The starting design was an 84-residue minibinder that rested its first and third helices against ClpS, the ATP-dependent Clp protease adapter protein from Actinomycetes.

Target sequence: MSVAIAEPIARTDRLDDQDSTWTTVVWDDPVNLMDYVTMVFMRYFGYPRERATQLMIQVHNQGRATVAEGSKEEMEVAVHAMHGYGLQASVEKGGQE

Starting design: SSEEEYIRFSKKSINYLIKHADARAKKYPEFKKTYDKIIKRLNKALKDPNADYEEVFAFVIKQLEKVAKEHGGPQLPIPPDLPQ

Backbone model:
Amino acid sequence: MSVAIAEPIARTDRLDDQDSTWTTVVWDDPVNLMDYVTMVFMRYFGYPRERATQLMIQVHNQGRATVAEGSKEEMEVAVHAMHGYGLQASVEKGGQE
Amino acid sequence: SSEEEYIRFSKKSINYLIKHADARAKKYPEFKKTYDKIIKRLNKALKDPNADYEEVFAFVIKQLEKVAKEHGGPQLPIPPDLPQ
Repeated sequence: MSVAIAEPIARTDRLDDQDSTWTTVVWDDPVNLMDYVTMVFMRYFGYPRERATQLMIQVHNQGRATVAEGSKEEMEVAVHAMHGYGLQASVEKGGQE
Repeated sequence: SSEEEYIRFSKKSINYLIKHADARAKKYPEFKKTYDKIIKRLNKALKDPNADYEEVFAFVIKQLEKVAKEHGGPQLPIPPDLPQ
């Protein structure tokens, strides 16, 4: 049973929880797209090359990477964008703590 | 060699992107011309033993961003179609 007696006394902590609640996860593909994936991350998320490369390597080596975080709506937009580039992506609920 | 594997994997990636672009051209006929440009460039790269895959992928990304700009945003309104 979850008794939600949440009083609206919260300051800004709720915004931090909501901002870190959802993630965009990009999944490895059996087809090697390494240069393409790096370029997509740089172009769409505006990441510097080093960050985009680290994420791409993580996708390749670990089969997945969390590439962005934000509200559910923002992450759904990002997933749709990744699908537009031809990448496999999904939204995952982040930690609820 | 590793270069031969890179070329092999790059061609598999290109074939995947052709399938992706073709599905999108059918789903969104208002962008068919742009997706057809993508497919034509990708097919050319498959037949070119000296293809520069970085230039090919940059071309594809620029075309996809052109479509997104015409919609006023970075995302295409297309559901995923990844039957693997």

Helix 1 ran along target residues Val31 to Tyr36 and hydrogen-bonded to the target backbone around Gly84 and Gly86. Helix 3 set Ile61 among target Tyr36, Met39, Val40, Arg43 and Tyr85. All structures and binding effects were computed predictions, not measurements. Each mutant was built on and compared with the current lead, initially the starting design.

Glu65Val + Gln84Ile made the binder less sticky in the prediction. Glu65 had formed a salt bridge with target Arg43 and a hydrogen bond with target Tyr85, neither possible for valine, while binder Gln84 had no stable contact. That made position 65 the likelier cause, although the mutant could not be placed reliably.

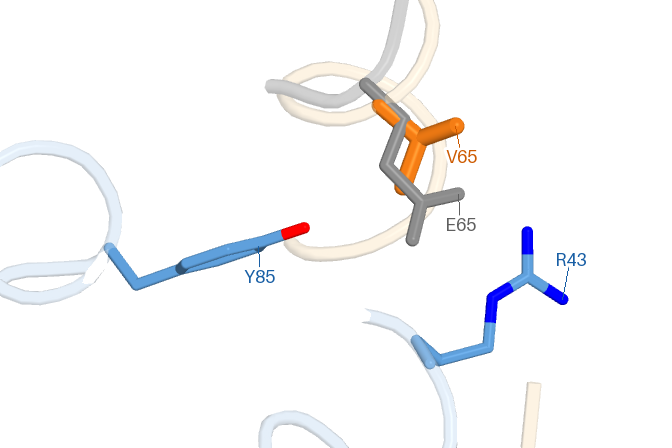
Glu65Val overlaid on the earlier pose near target Arg43 and Tyr85, with the old side chain gray, the new one orange and target residues blue. Here and below, any dashes link polar atoms that lie close in one sampled model; the discussion ignores those that don't recur across predictions.

With Ser13Thr + Arg24Lys, the binder was predicted to hold the target less firmly. Ser13 had hydrogen-bonded to the backbone of target Asn32, while Arg24 only grazed the target. Threonine's extra methyl may have crowded a close approach, but no dependable pose emerged to show this.

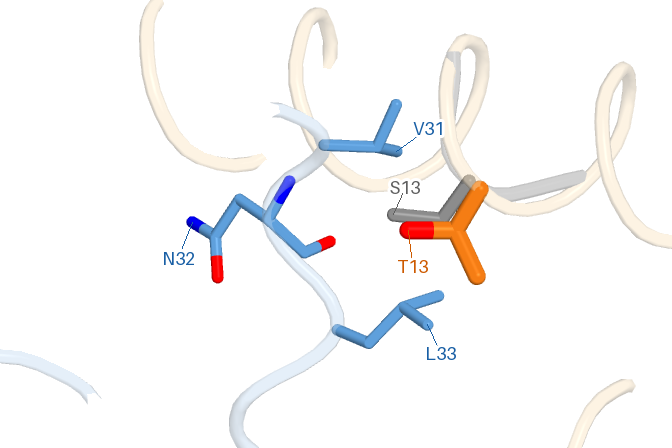
Ser13Thr overlaid on the earlier pose beside target Val31, Asn32 and Leu33.

Leu17Trp + Ile61Val appeared detrimental to predicted binding. Both original residues had leaned on target Tyr36. The mutant's placement was uncertain; tryptophan could have been too bulky, valine too short, or both.

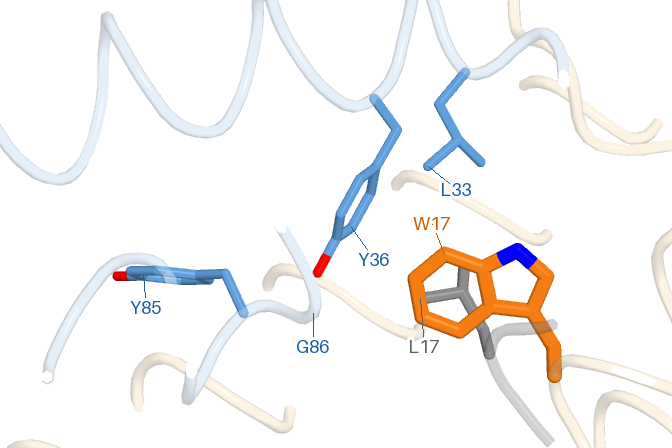
Leu17Trp overlaid on the earlier pose near target Leu33, Tyr36 and Tyr85.

Phe9Arg left the design a far stronger predicted binder and became the current lead. On helix 1, phenylalanine had rested against target Asn32; arginine instead lay along target Met34 and formed a salt bridge with Asp35. The new charge pair probably outweighed the packing that binder Ser13 and Glu65 lost as the pose shifted.

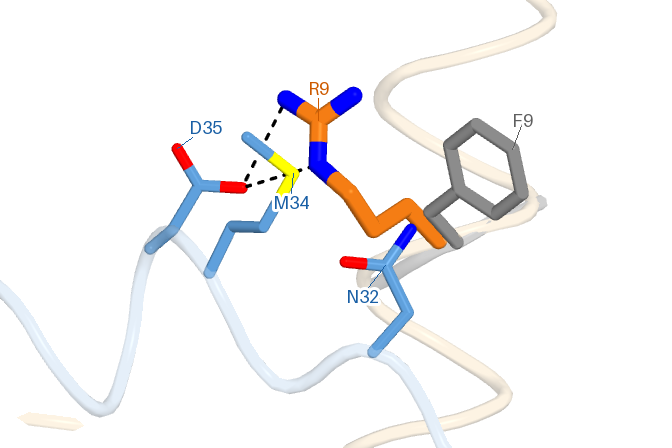
Phe9Arg near target Asn32, Met34 and Asp35, with the old binder overlaid on the new pose.

The computed outcome for Ile61Tyr, against the current lead, was a large loss. Isoleucine had filled the largely hydrophobic patch around target Tyr36 and Val40. A long, rigid phenol probably did not fit there, though the mutant gave no trustworthy pose.

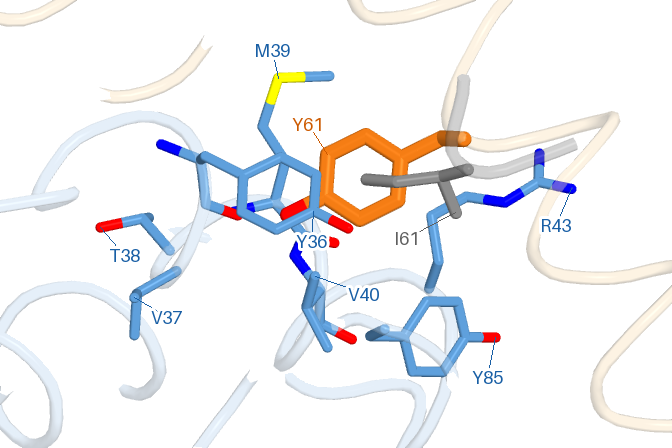
Ile61Tyr overlaid on the earlier pose among target Tyr36, Met39, Val40 and Tyr85.

Ile61Met + Gln75Leu rendered the modelled binder far less sticky. Methionine reached the same target residues as isoleucine in a shifted pose, and binder loop position 75 made no lasting contact either way. The contacts did not explain the loss, though isoleucine's branched shape may have mattered.

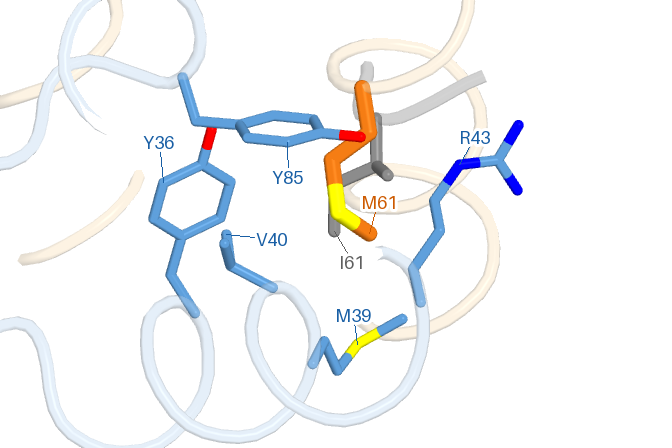
Ile61Met among target Tyr36, Met39, Val40, Arg43 and Tyr85.

With Glu54Val + Ile78Phe, the predicted grip was weaker. In the current lead, Glu54 on helix 3 touched target Met39 and paired with Arg49; valine kept only the Met39 contact. The binder moved, and its loop residue 78 went from skimming target Tyr44 to pressing against His80 and Tyr85. That packing may have been too little to replace a salt bridge.

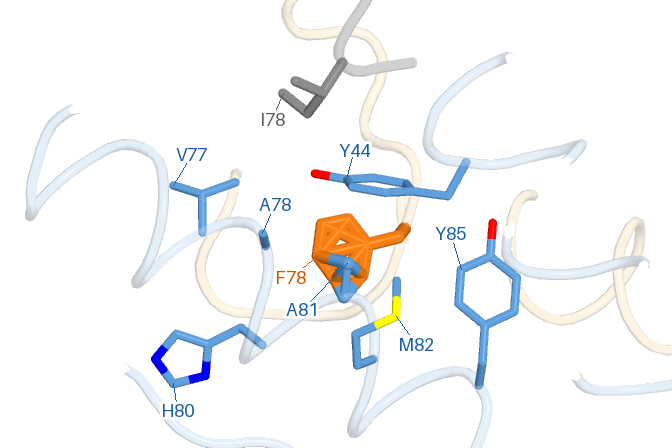
Ile78Phe near target Tyr44, His80 and Tyr85, with the old binder overlaid on the new pose.

Lys12Tyr appeared harmful to computed binding. Lysine had brushed target Val31, whereas tyrosine settled on target Asn32, which binder Arg9 and Ser13 also engaged in the altered pose. These added contacts did not account for the decline.

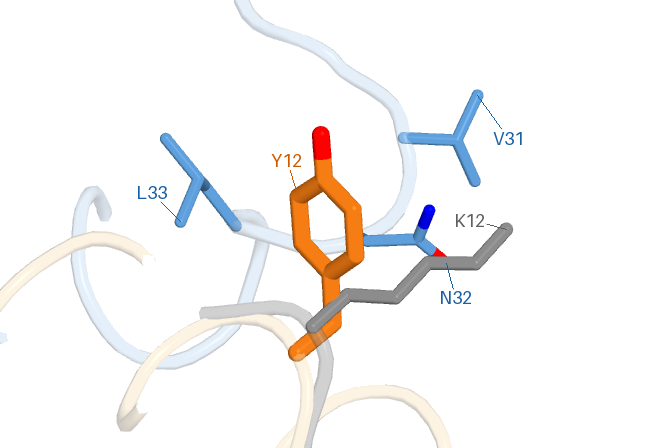
Lys12Tyr beside target Val31, Asn32 and Leu33.

Ser13Trp + Tyr16Ser left a much weaker predicted binder. Tyr16 had covered target Val31 and Leu33 and hydrogen-bonded to the Gly86 backbone, while Ser13 made only glancing contact. No reliable pose was found, but serine could hardly span tyrosine's site, and tryptophan may have crowded helix 1 away.

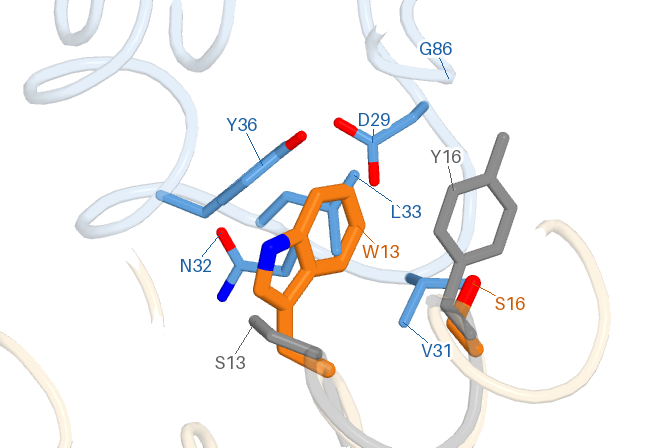
Ser13Trp + Tyr16Ser overlaid on the earlier pose near target Val31, Asn32, Leu33 and Gly86.

For Arg9Phe + Tyr16Trp, the predicted result was a heavy loss. Phenylalanine returned to target Asn32, giving up the Asp35 salt bridge, while tryptophan preserved tyrosine's contacts. Given the earlier effect of Phe9Arg alone, the reversal probably explained much of the drop.

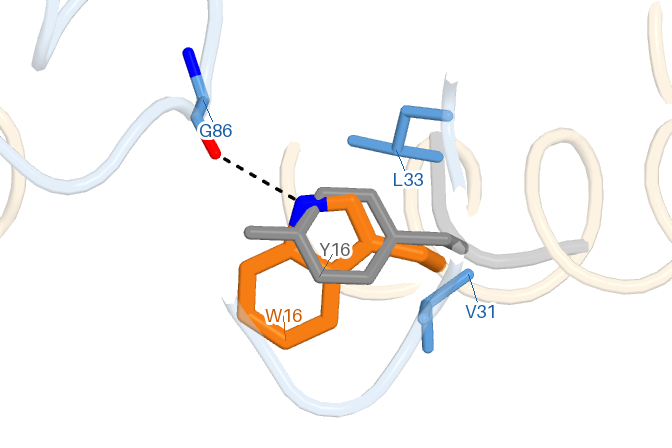
Tyr16Trp against target Val31, Leu33 and Gly86.

Lys12Phe + Leu17Trp sharply reduced predicted stickiness. Large rings replaced a lysine at the edge of target Val31 and a leucine seated on target Tyr36, and the binder's position became uncertain. Both mutants carrying Trp17 had fared poorly, suggesting limited room, although neither isolated it.

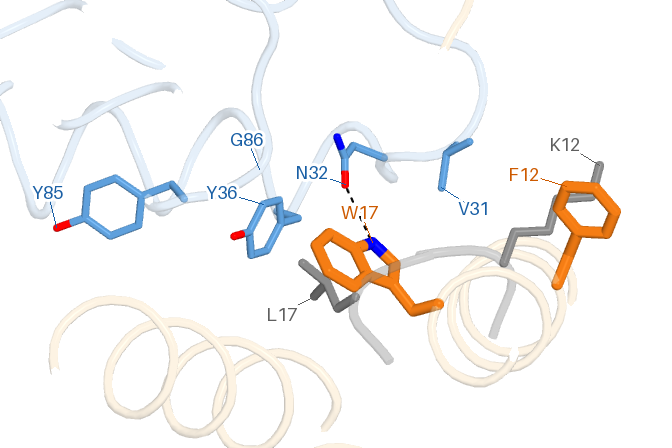
Lys12Phe + Leu17Trp near target Val31, Asn32, Tyr36 and Tyr85.

With Glu54Arg + Pro80Ile, the modelled binder held on far less firmly. Arg54 faced target Arg49 with a like charge and paired with target Asp35, while binder Arg9 lost its own bridge to that residue. Binder Tyr16 also slipped off target Leu33, and binder position 80 lost its faint contact with target Phe45. Disrupted charge pairing seemed the likeliest cause.

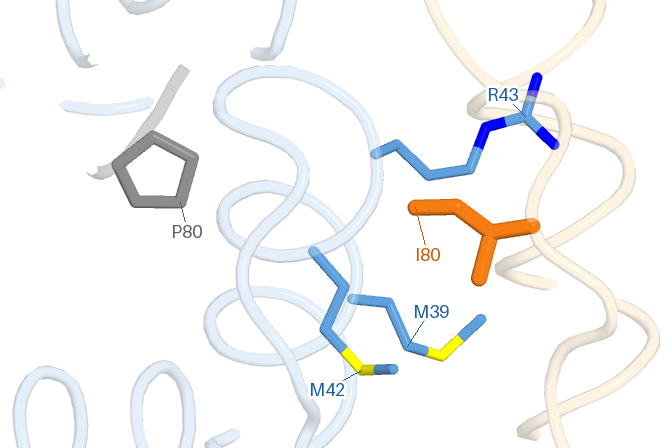
Pro80Ile with target Met39, Met42 and Arg43, the old binder overlaid on the new pose.

His20Met + Pro74Lys appeared beneficial to predicted binding, and both mutations were carried forward. His20 had hydrogen-bonded to the backbone of target Gly84 and Gly86; methionine only skimmed that region, and binder position 74 still had no steady partner. As the pose adjusted, binder Arg24 took up a bond to target Gly84, and binder Ser13 and Glu65 regained their packing. The benefit may have come from this resettling, but could not be assigned to either mutation.

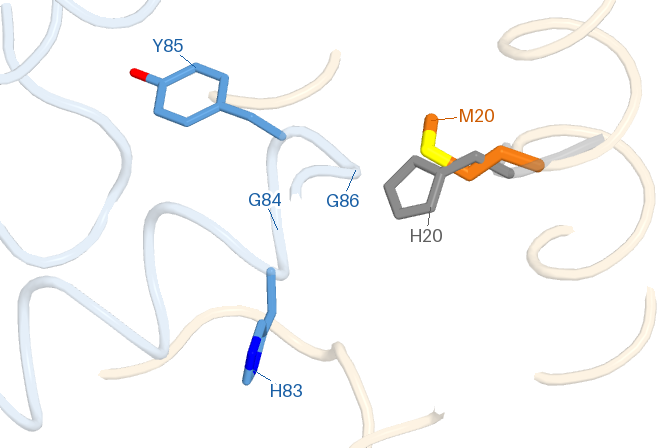
His20Met beside target His83, Gly84, Tyr85 and Gly86.

Leu17Ala left the design a far weaker binder in the model. Alanine no longer reached target Tyr36, and binder Tyr16 lost target Leu33 as the pose moved. A new contact between binder Gln75 and target Gly84 apparently could not make up for the missing hydrophobic bulk.

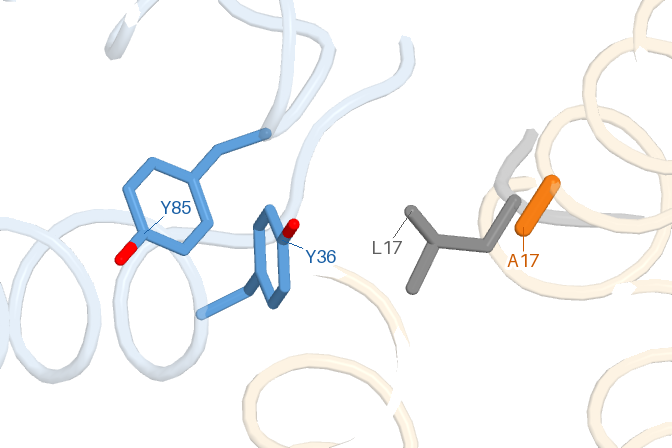
Leu17Ala near target Tyr36 and Tyr85.

The predicted outcome for Leu17Ile + Glu54Arg was a large loss. Isoleucine still met target Tyr36, and arginine still met target Met39, but the salt bridge to target Arg49 became a meeting of positive charges. Both Arg54 mutants shared that feature, pointing to repulsion, though isoleucine's shape may have contributed.

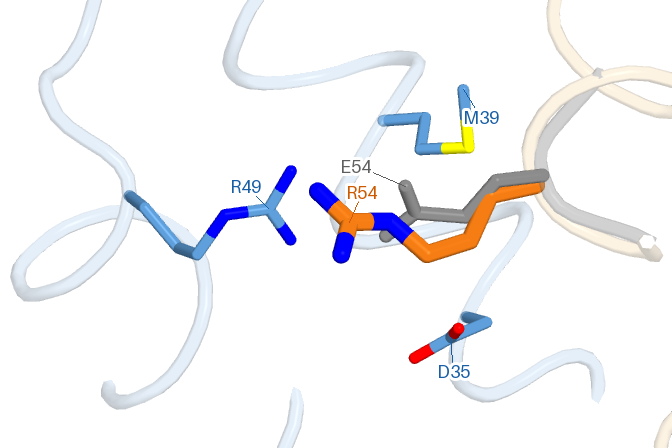
Glu54Arg near target Asp35, Met39 and Arg49.

Gln75Pro + Gln84Leu made the binder stickier in the prediction and became the current lead. Proline nestled against target His80, which glutamine had only grazed, and the terminal leucine lightly reached target Gln88, while binder Ser13 lost its packing on target Leu33. Proline may also have stiffened the loop, but the mutations were not tested apart.

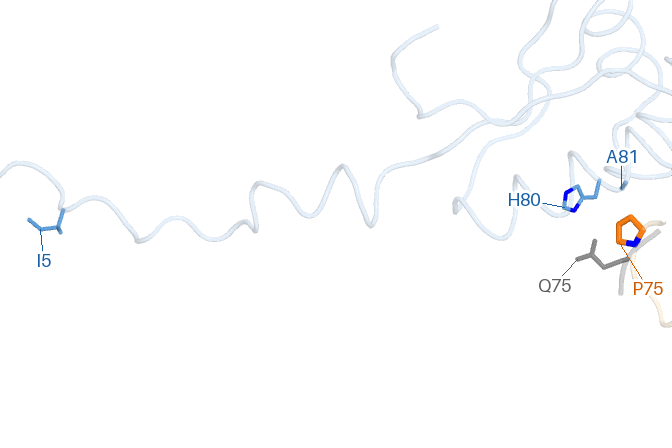
Gln75Pro near target Ile5, His80 and Ala81.

With Arg9Lys + Arg24Gln, the binder was expected to hold much less firmly. Lysine stayed on target Met34 but hydrogen-bonded to His60 instead of pairing with Asp35. Glutamine lost Arg24's bonds to the backbone of target His83 and Gly84. Arginine's reach and multiple hydrogen-bond donors may have mattered at either site.

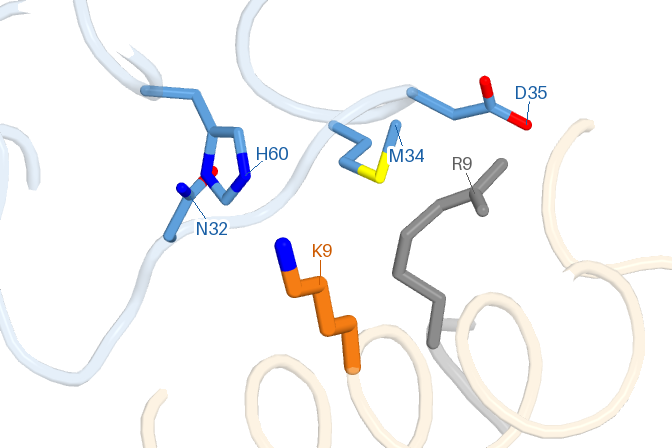
Arg9Lys near target Asn32, Met34, Asp35 and His60.

Tyr16Gln appeared strongly detrimental to modelled binding. Glutamine retained target Val31 but lost Leu33 and the Gly86 backbone bond, and binder Tyr6 drifted off target Asp35. An aromatic ring seemed necessary to span this part of the target.

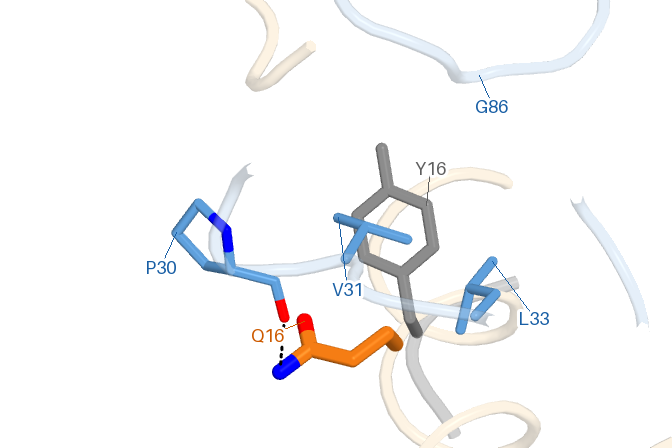
Tyr16Gln near target Pro30, Val31, Leu33 and Gly86.

The best design overall carried Phe9Arg + His20Met + Pro74Lys + Gln75Pro + Gln84Leu. Its interface was modelled with confidence, and its predicted binding was far better than the starting design's.

Final design: SSEEEYIRRSKKSINYLIKMADARAKKYPEFKKTYDKIIKRLNKALKDPNADYEEVFAFVIKQLEKVAKEHGGKPLPIPPDLPL

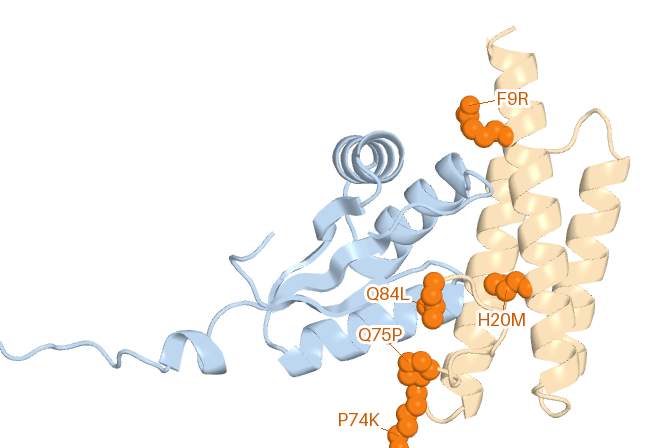
The final complex, with the target pale blue, the binder pale orange and side chains that differ from the start as orange spheres.

The predictions favored a close-fitting hydrophobic center, with binder Leu17, Phe57 and Ile61 on target Tyr36 and binder Leu64 on target Tyr85. Around it they favored complementary charges, pairing binder Arg9, Glu54 and Glu65 with target Asp35, Arg49 and Arg43, respectively. The target backbone from His83 to Gly86 was best served by an aromatic hydrogen-bond donor at binder position 16 and arginine at 24. Binder Met20 and Pro75 looked worth keeping, though each arrived with a second mutation. The predictions disfavored shrinking binder residue 16 or 17 and placing tyrosine at 12 or 61. On the weaker evidence of paired mutations, they also argued against enlarging Ser13, tryptophan at 17, lysine at 9 and a positive charge at 54.